# An antibody interface on the strands of YqfC

An arginine on one strand of the target, sporulation protein YqfC from Symbiobacteriaceae, meets both the heavy chain (HC) and the light chain (LC) of the starting Fv. Every structure and binding outcome here is predicted by computation, not measured.

Target sequence: MQQRRRSLGERLVSLLELPGDAVLDVPRAVLIGSMELVVENHRGLLEYRPERVVLRLPDGTMTVDGADLRIGFLSPEQVVIRGRIDGLRQAPAEGGGA

Starting Fv: VH: QVQLQESGPGLVKPSETLSLTCTVSGFSVRTNLWHWVRQAPGKGLEWLGVIDYSGWTAYNTPFTSRLTISVDTSKNQFSLKLSSVTAADTAVYYCAREEYESFDHWGQGTLVTVSS VL: EIVLTQSPDFQSVTPKEKVTITCRASQSVGDNLHWYQQKPDQSPKLLIKHASELESGIPSRFSGSGSGTDFTLTINSLEAEDAATYYCQQGLSLPLTFGQGTKLEIK

Modelled complex:
């Protein structure tokens, strides 16, 4: 049997693969319950703490507030954040952001 | 299949900089989180730090002033530099891949001895 | 920093016995607790992830249980090849930390 052990977040990332005509360079966030967040088209981490994860986006940042936050999966295309998700905020780039 | 291999000098003089590279094959360093862990002879495992593909890093508290981790995505490698070494830095150094919060692949380790 | 304390530090065991190793965290780590086996002169090998999930390719005699602060690794019928040092690791909070290790030897 060729079964890999995958977390819930990994399985959900597989289900969220974009079709070939998907919109490019637009961040996309999918909240699954209150415990898993998938963010597509991000540009990497800025902050990574149990209560706050900050992601770079093409045109700004996304802040995830919560508790026990951990990166479940990270690639240039997607990031999966696990934990109690209390809120998300987007902000535009400030003076040539990162 | 994923393989990680540490490389670098096995002997470093006190006060100099320890420099190691982890070469990743069978998987892209642009995916996942990448770690350095060390183990002094006869001792337990000590986490040193982590890097992602964009260059974001975090370091264990005792090492924040001496440790630099870097990534070269074009070579599929990530590296460690530890400055101002002493005999206490003698250890086997491991690179490791994190997948969903655990270390599922490890390099074979390389012993670095700090000695005059 | 989350401190992980393993028990026992050392155990000499007979083949076919059931072996239990514990790991206690200084604060809750939920299920973000992982177990590794390290044989002499080898790298650590992941056995159990997220407290109870058996890693692919690991024999079913290994199992894990617990949540929060108290965790257990069990080897239900010890084999000679299981002589090794075992470490728990929490992945919840940076800095990541390991237990001090539990060395198993065969009588």
């Amino acid at each position: 049997m060729q079964q890999r052990r995958r977390s819930l977040g990994e399985r959900l990332v597989s289900l969220l693969e974009l079709p070939g005509d998907a919109v490019l360079d637009v961040p996309r966030a999918v909240l699954i319950g209150s415990m898993e967040l998938v963010v597509e088209n991000h540009r990497g981490l800025l902050e990574y703490r149990p209560e706050r994860v900050v992601l770079r986006l093409p045109d700004g940042t996304m802040t995830v507030d919560g508790a026990d936050l951990r990166i479940g999966f990270l690639s240039p295309e997607q990031v999966v954040i696990r934990g109690r998700i209390d809120g998300l905020r987007q902000a535009p780039a400030e003076g040539g952001g990162a | 299949q994923v393989q990680l291999q540490e490389s670098g000098p096995g002997l470093v003089k006190p006060s100099e900089t320890l420099s190691l590279t982890c070469t990743v094959s069978g998987f892209s360093v642009r995916t996942n989180l990448w770690h350095w862990v060390r183990q002094a002879p006869g001792k337990g495992l000590e986490w040193l730090g982590v890097i992602d593909y964009s260059g974001w890093t975090a370091y264990n508290t005792p090492f924040t002033s001496r440790l630099t981790i870097s990534v070269d995505t074009s070579k599929n490698q990530f590296s460690l530099k530890l400055s101002s070494v002493t005999a206490a830095d003698t250890a086997v150094y491991y690179c490791a891949r994190e997948e969903y919060e655990s270390f599922d692949h490890w390099g074979q380790g390389t012993l670095v001895t700090v000695s005059s | 920093e989350i401190v992980l304390t393993q028990s026992p530090d050392f155990q000499s065991v007979t083949p076919k016995e059931k072996v239990t190793i514990t790991c206690r965290a200084s604060q809750s780590v939920g299920d973000n607790l992982h177990w590794y086996q390290q044989k002499p002169d080898q790298s650590p090998k992941l056995l159990i992830k997220h407290a109870s999930e058996l890693e692919s390719g690991i024999p079913s005699r290994f199992s894990g249980s617990g949540s929060g602060t108290d965790f257990t690794l069990t080897i239900n019928s010890l084999e000679a090849e299981d002589a090794a040092t075992y470490y728990c690791q929490q992945g919840l909070s940076l800095p990541l930390t390991f237990g001090q290790g539990t060395k198993l030897e065969i009588k």

Numbering is sequential along each chain, and residues without an HC or LC label belong to the target. The arginine, Arg70, contacts HC Glu98, HC Glu101 and the backbone of LC Gly91. Hydrophobic Ile71, Phe73 and Leu74 follow it along the strand. Each variant is made from and compared with the reference, the best design so far.

## The strand from Ile71 to Ser75 and its neighbours

Variant 1, with phenylalanine in place of HC Arg30, methionine in place of HC Ser54 and tyrosine in place of LC Leu92, ranks far worse. The original residues respectively lie against Pro76, graze the Gly44 loop and meet Asp68. No reliable complex is predicted, so the cause is unresolved.

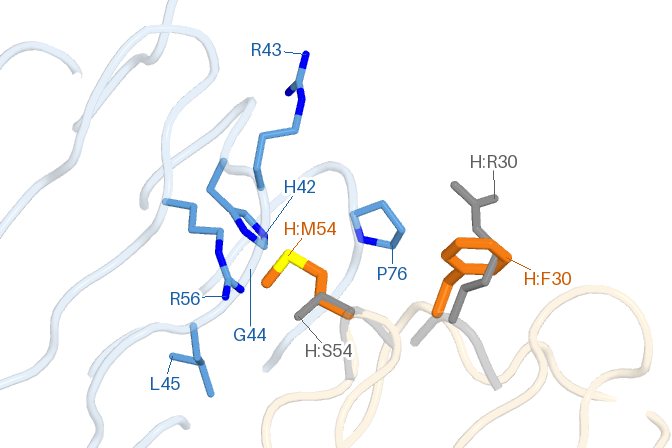
HC Met54 and HC Phe30 (orange) overlie the old side chains (gray) in the reference pose, with target residues including Arg43 and Pro76 in blue. The close-ups each come from a single predicted structure, whose polar contacts are dashed; the description keeps to bonds found in a majority of the models.

Arginine in place of HC Leu33 and asparagine in place of LC Leu94 give variant 2 a large predicted loss. HC Leu33 rests on Ile71 and Leu74, while LC Leu94 only brushes Tyr48. A charge plausibly suits that hydrophobic patch poorly, but the variant's placement is uncertain and neither substitution is isolated.

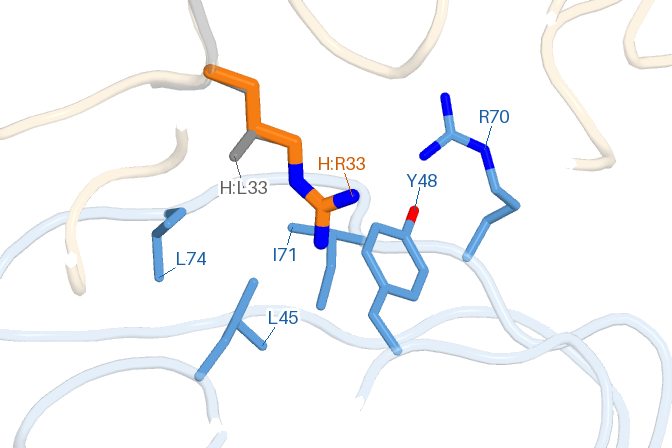
Arginine in place of HC Leu33, overlaid on the reference pose near Ile71 and Leu74.

Variant 3, with valine in place of HC Tyr100, is inferior by the score. Tyrosine covers Gly72 and Phe73, whereas valine scarcely reaches Gly72 and the pose shifts. The branched side chain is probably too short.

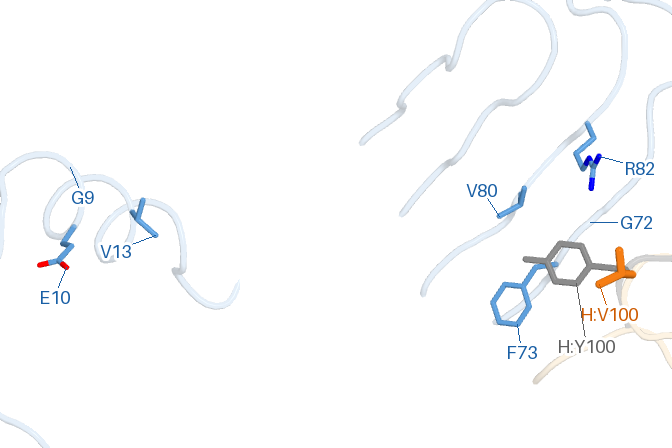
Valine in place of HC Tyr100, with Gly72 and Phe73.

With phenylalanine in place of both HC Tyr53 and HC Trp56, and glycine in place of HC Ser54, variant 4 ranks far worse. In the reference, the tyrosine meets Gly44 and Pro76, and the tryptophan spans Leu45, Leu46 and Tyr48. Smaller side chains may cover this surface less well, though no dependable pose confirms it.

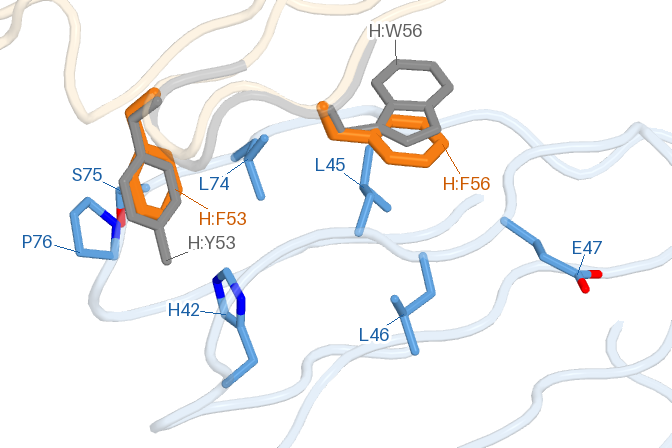
Phenylalanine in place of HC Tyr53 and HC Trp56, overlaid on the reference pose near Leu45 and Pro76.

Variant 5 has glycine in place of HC Asn32 and phenylalanine in place of HC Trp56, and the modelled interface deteriorates sharply. The fate of the backbone hydrogen bond from HC Asn32 to Leu74 is unknown, because the Fv cannot be placed reliably. The smaller ring, shared with variant 4, is a suspect.

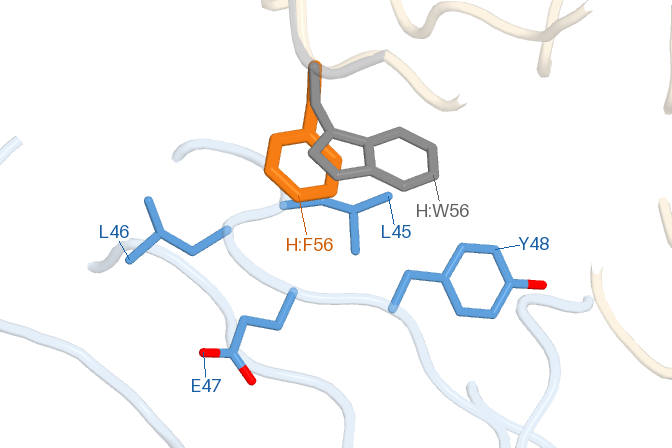
Phenylalanine in place of HC Trp56, overlaid on the reference pose near Leu45, Leu46 and Tyr48.

## Arg70 and the surface around Leu45

Variant 6, with leucine in place of HC Phe103 and aspartate in place of LC Asn32, ranks better and becomes the reference. Where asparagine hardly reaches Arg70, aspartate forms a salt bridge, and LC Ser93 also gains contact with Pro50. Charge pairing is the likelier explanation, since neither residue at HC 103 steadily touches the target.

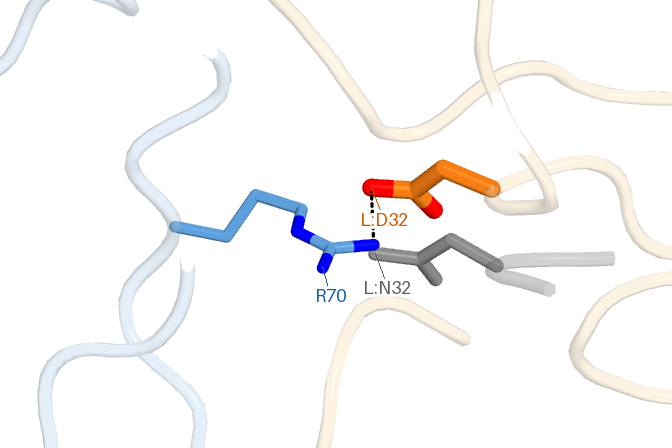
Aspartate in place of LC Asn32, beside Arg70.

Glutamate in place of HC Asp52 brings a predicted gain, and variant 7 is carried forward. The extra methylene appears to supply useful reach, adding Leu45 to the existing Leu74 contact. This comes despite HC Leu33 leaving Leu74 and LC Asp31 losing a salt bridge to Arg70.

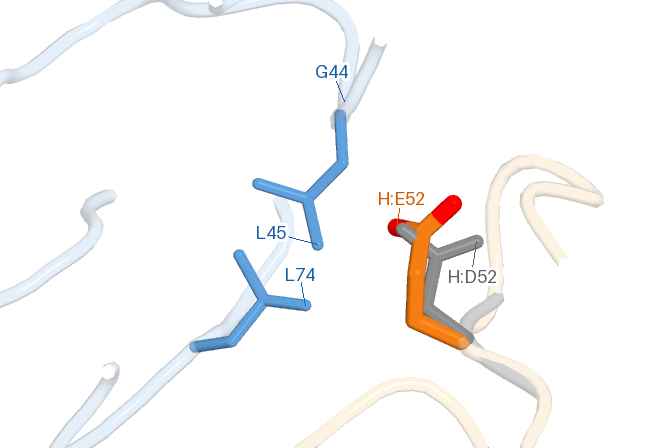
Glutamate in place of HC Asp52, with Gly44, Leu45 and Leu74.

## The light-chain side: Asp68 and Tyr48

Variant 8, with serine in place of LC Leu92 and tryptophan in place of LC Leu94, is inferior by the score. Tryptophan settles against Tyr48 and hydrogen-bonds to its backbone, but serine gives up the packing on Asp68, and HC Leu33 leaves Ile71. The losses may outweigh the new contact.

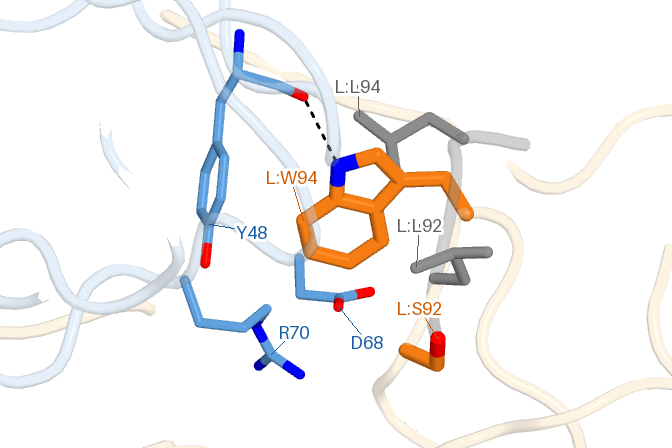
Serine in place of LC Leu92 and tryptophan in place of LC Leu94, with Tyr48 and Asp68.

Valine in place of HC Asn32, tryptophan in place of HC Glu98 and glutamine in place of LC Leu92 make variant 9 rank far worse. The original residues engage Leu74, Arg70 and Asp68, respectively. Tryptophan cannot preserve glutamate's salt bridge, but no trustworthy pose emerges to show which change matters.

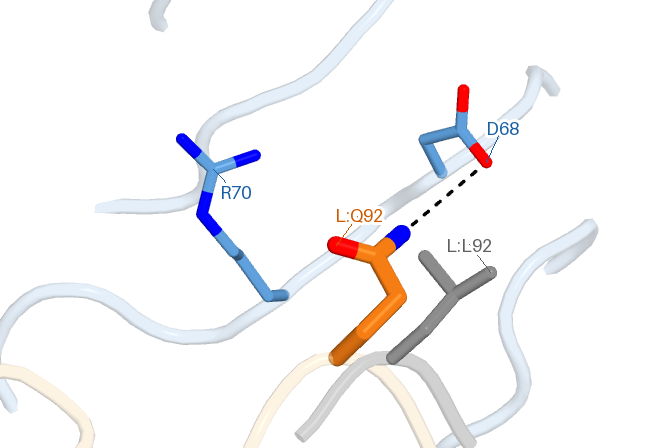
Glutamine in place of LC Leu92, with Asp68 and Arg70.

Variant 10 carries only serine in place of LC Leu92 and shows a large predicted loss. Packing against Asp68 gives way to a faint touch on Arg70, suggesting that this reference depends on leucine's bulk. The milder loss in variant 8 implies some compensation by LC Trp94.

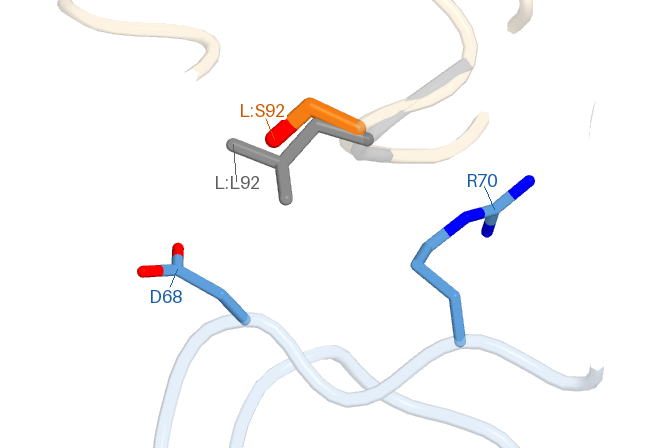
Serine in place of LC Leu92 near Asp68 and Arg70, with the reference overlaid on the new pose.

## Phe73, Leu74 and the flanking contacts

Variant 11 combines glycine in place of HC Asn32, tyrosine in place of HC Glu99 and tryptophan in place of LC Leu94. The modelled interface improves, making this the reference. Glycine keeps the backbone bond to Leu74, tyrosine trades a glancing Gly72 contact for packing on Phe73, and tryptophan again engages Tyr48. HC Glu101 gains Gly72, while HC Leu33 loses Ile71 and HC Tyr100 loses Arg82. Either new aromatic pairing could contribute.

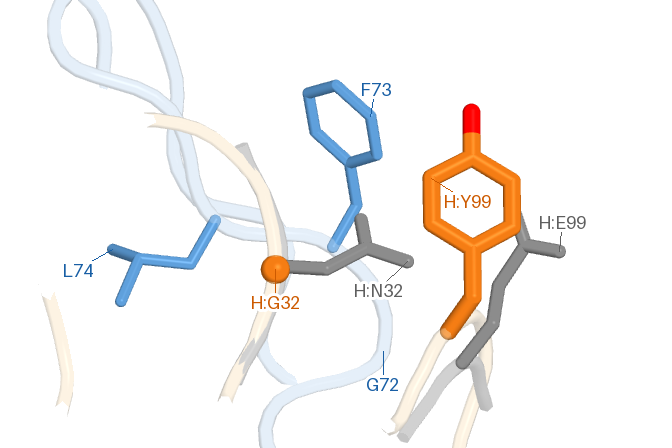
Glycine in place of HC Asn32 and tyrosine in place of HC Glu99, with Phe73 and Leu74.

With glutamate in place of HC Thr31, serine in place of HC Glu52 and leucine in place of LC Trp94, variant 12 is far inferior by the score. The new glutamate approaches the like-charged Glu77, serine loses Leu45 and nearly loses Leu74, and leucine releases Tyr48. Each could cost something, and added packing by HC Leu33 and HC Tyr53 does not compensate.

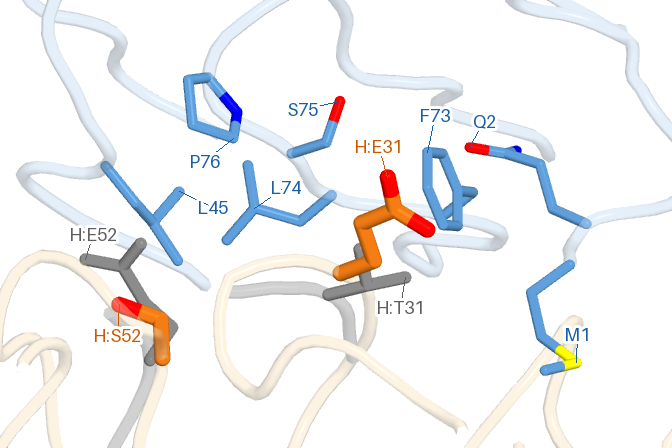
Glutamate in place of HC Thr31 and serine in place of HC Glu52, with Leu45, Phe73 and Leu74.

Variant 13, with phenylalanine in place of HC Arg30, valine in place of HC Trp56 and tryptophan in place of HC Tyr99, ranks far worse. All three positions keep their partners, so their contacts do not explain the result. The pose shifts, however, separating HC Tyr100 from Gly72 and HC Glu101 from Arg70.

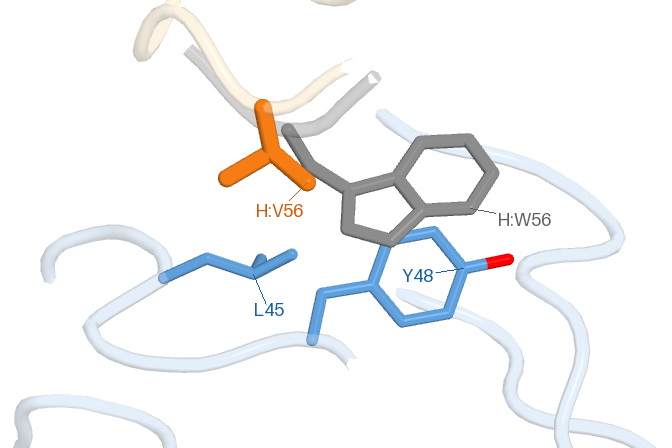
Valine in place of HC Trp56 near Leu45 and Tyr48, with the reference overlaid on the new pose.

Glutamate in place of HC Thr31, alone, gives variant 14 a predicted loss. Threonine touches Phe73 and Ser75, whereas glutamate keeps only Ser75 and again lies near Glu77, which suggests charge repulsion.

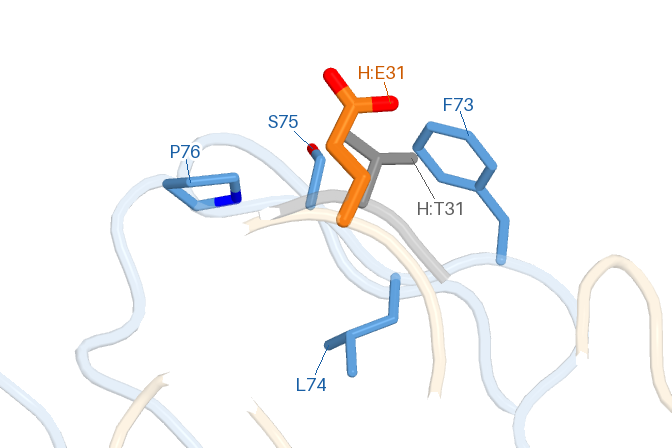
Glutamate in place of HC Thr31, with Phe73 and Ser75.

Variant 15, with serine in place of LC Leu92, ranks about level and is not retained. Serine loses Asp68 and merely skims Pro50, while HC Tyr100 parts from Gly72 and LC Ser93 from Pro50. These contacts do not explain the contrast with variant 10, though LC Trp94 may now steady the loop.

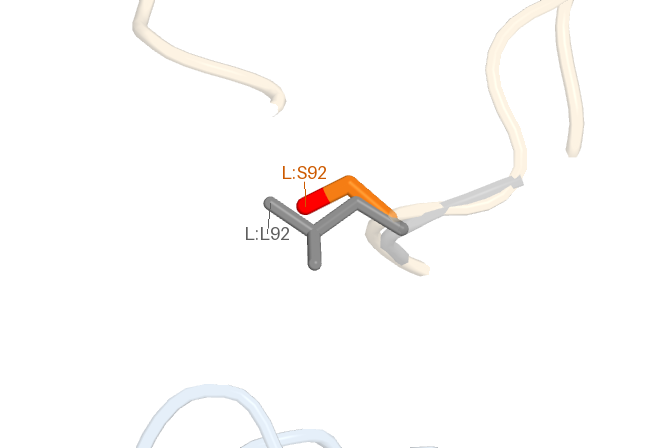
Serine in place of LC Leu92, with the reference overlaid on the new pose.

Variant 16 has phenylalanine in place of HC Tyr53, arginine in place of HC Tyr100 and glycine in place of LC Asp32. It is superior by the score and is kept. Lacking the hydroxyl, the HC 53 ring adds His42, Gly44, Leu74 and Ser75 to its Pro76 contact. Arginine retains Phe73 but loses the packing and backbone bond with Gly72. Arg70 loses its bonds to LC Asp32, LC Gly91 and HC Glu98, pairing with LC Asp31 instead. Broader packing, including HC Leu33 on Ile71 and HC Trp56 on Leu46, may explain the gain, although no substitution is isolated.

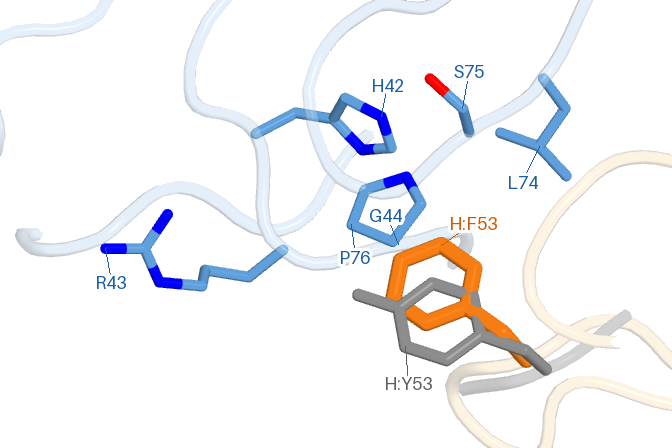
Phenylalanine in place of HC Tyr53, with His42, Gly44, Leu74, Ser75 and Pro76.

## The whole interface

Variant 16 is the best design overall, ranking far better than the start with a confidently predicted interface.

Final Fv: VH: QVQLQESGPGLVKPSETLSLTCTVSGFSVRTGLWHWVRQAPGKGLEWLGVIEFSGWTAYNTPFTSRLTISVDTSKNQFSLKLSSVTAADTAVYYCAREYRESLDHWGQGTLVTVSS VL: EIVLTQSPDFQSVTPKEKVTITCRASQSVGDGLHWYQQKPDQSPKLLIKHASELESGIPSRFSGSGSGTDFTLTINSLEAEDAATYYCQQGLSWPLTFGQGTKLEIK

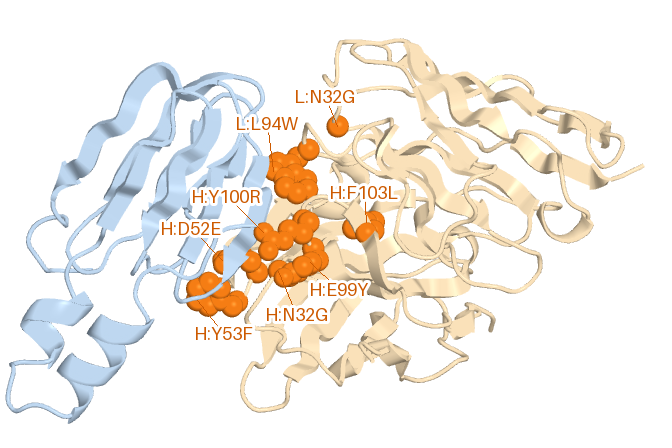
The final complex, with the target pale blue, the Fv pale orange and side chains that differ from the start as orange spheres.

The predictions favor broad coverage of the target's hydrophobic surface. Aromatic rings suit HC 53 near Pro76, HC 56 over Leu45 and Tyr48, HC 99 on Phe73, and LC 94, where tryptophan also bonds to the Tyr48 backbone. Leu74 takes a backbone hydrogen bond from HC 32, nonpolar packing from HC Leu33 and the longer reach of HC Glu52. A long side chain at HC 100 reaches Phe73, while acidic LC Asp31 and HC Glu101 pair with Arg70 and Arg82, respectively, although the partners of Arg70 can change.

The predictions disfavor glutamate at HC 31, valine at HC 100 and, depending on the background, serine at LC 92. Shrinking HC Trp56 or placing a charge at HC 33 also looks unfavorable, though that evidence comes only from combined substitutions.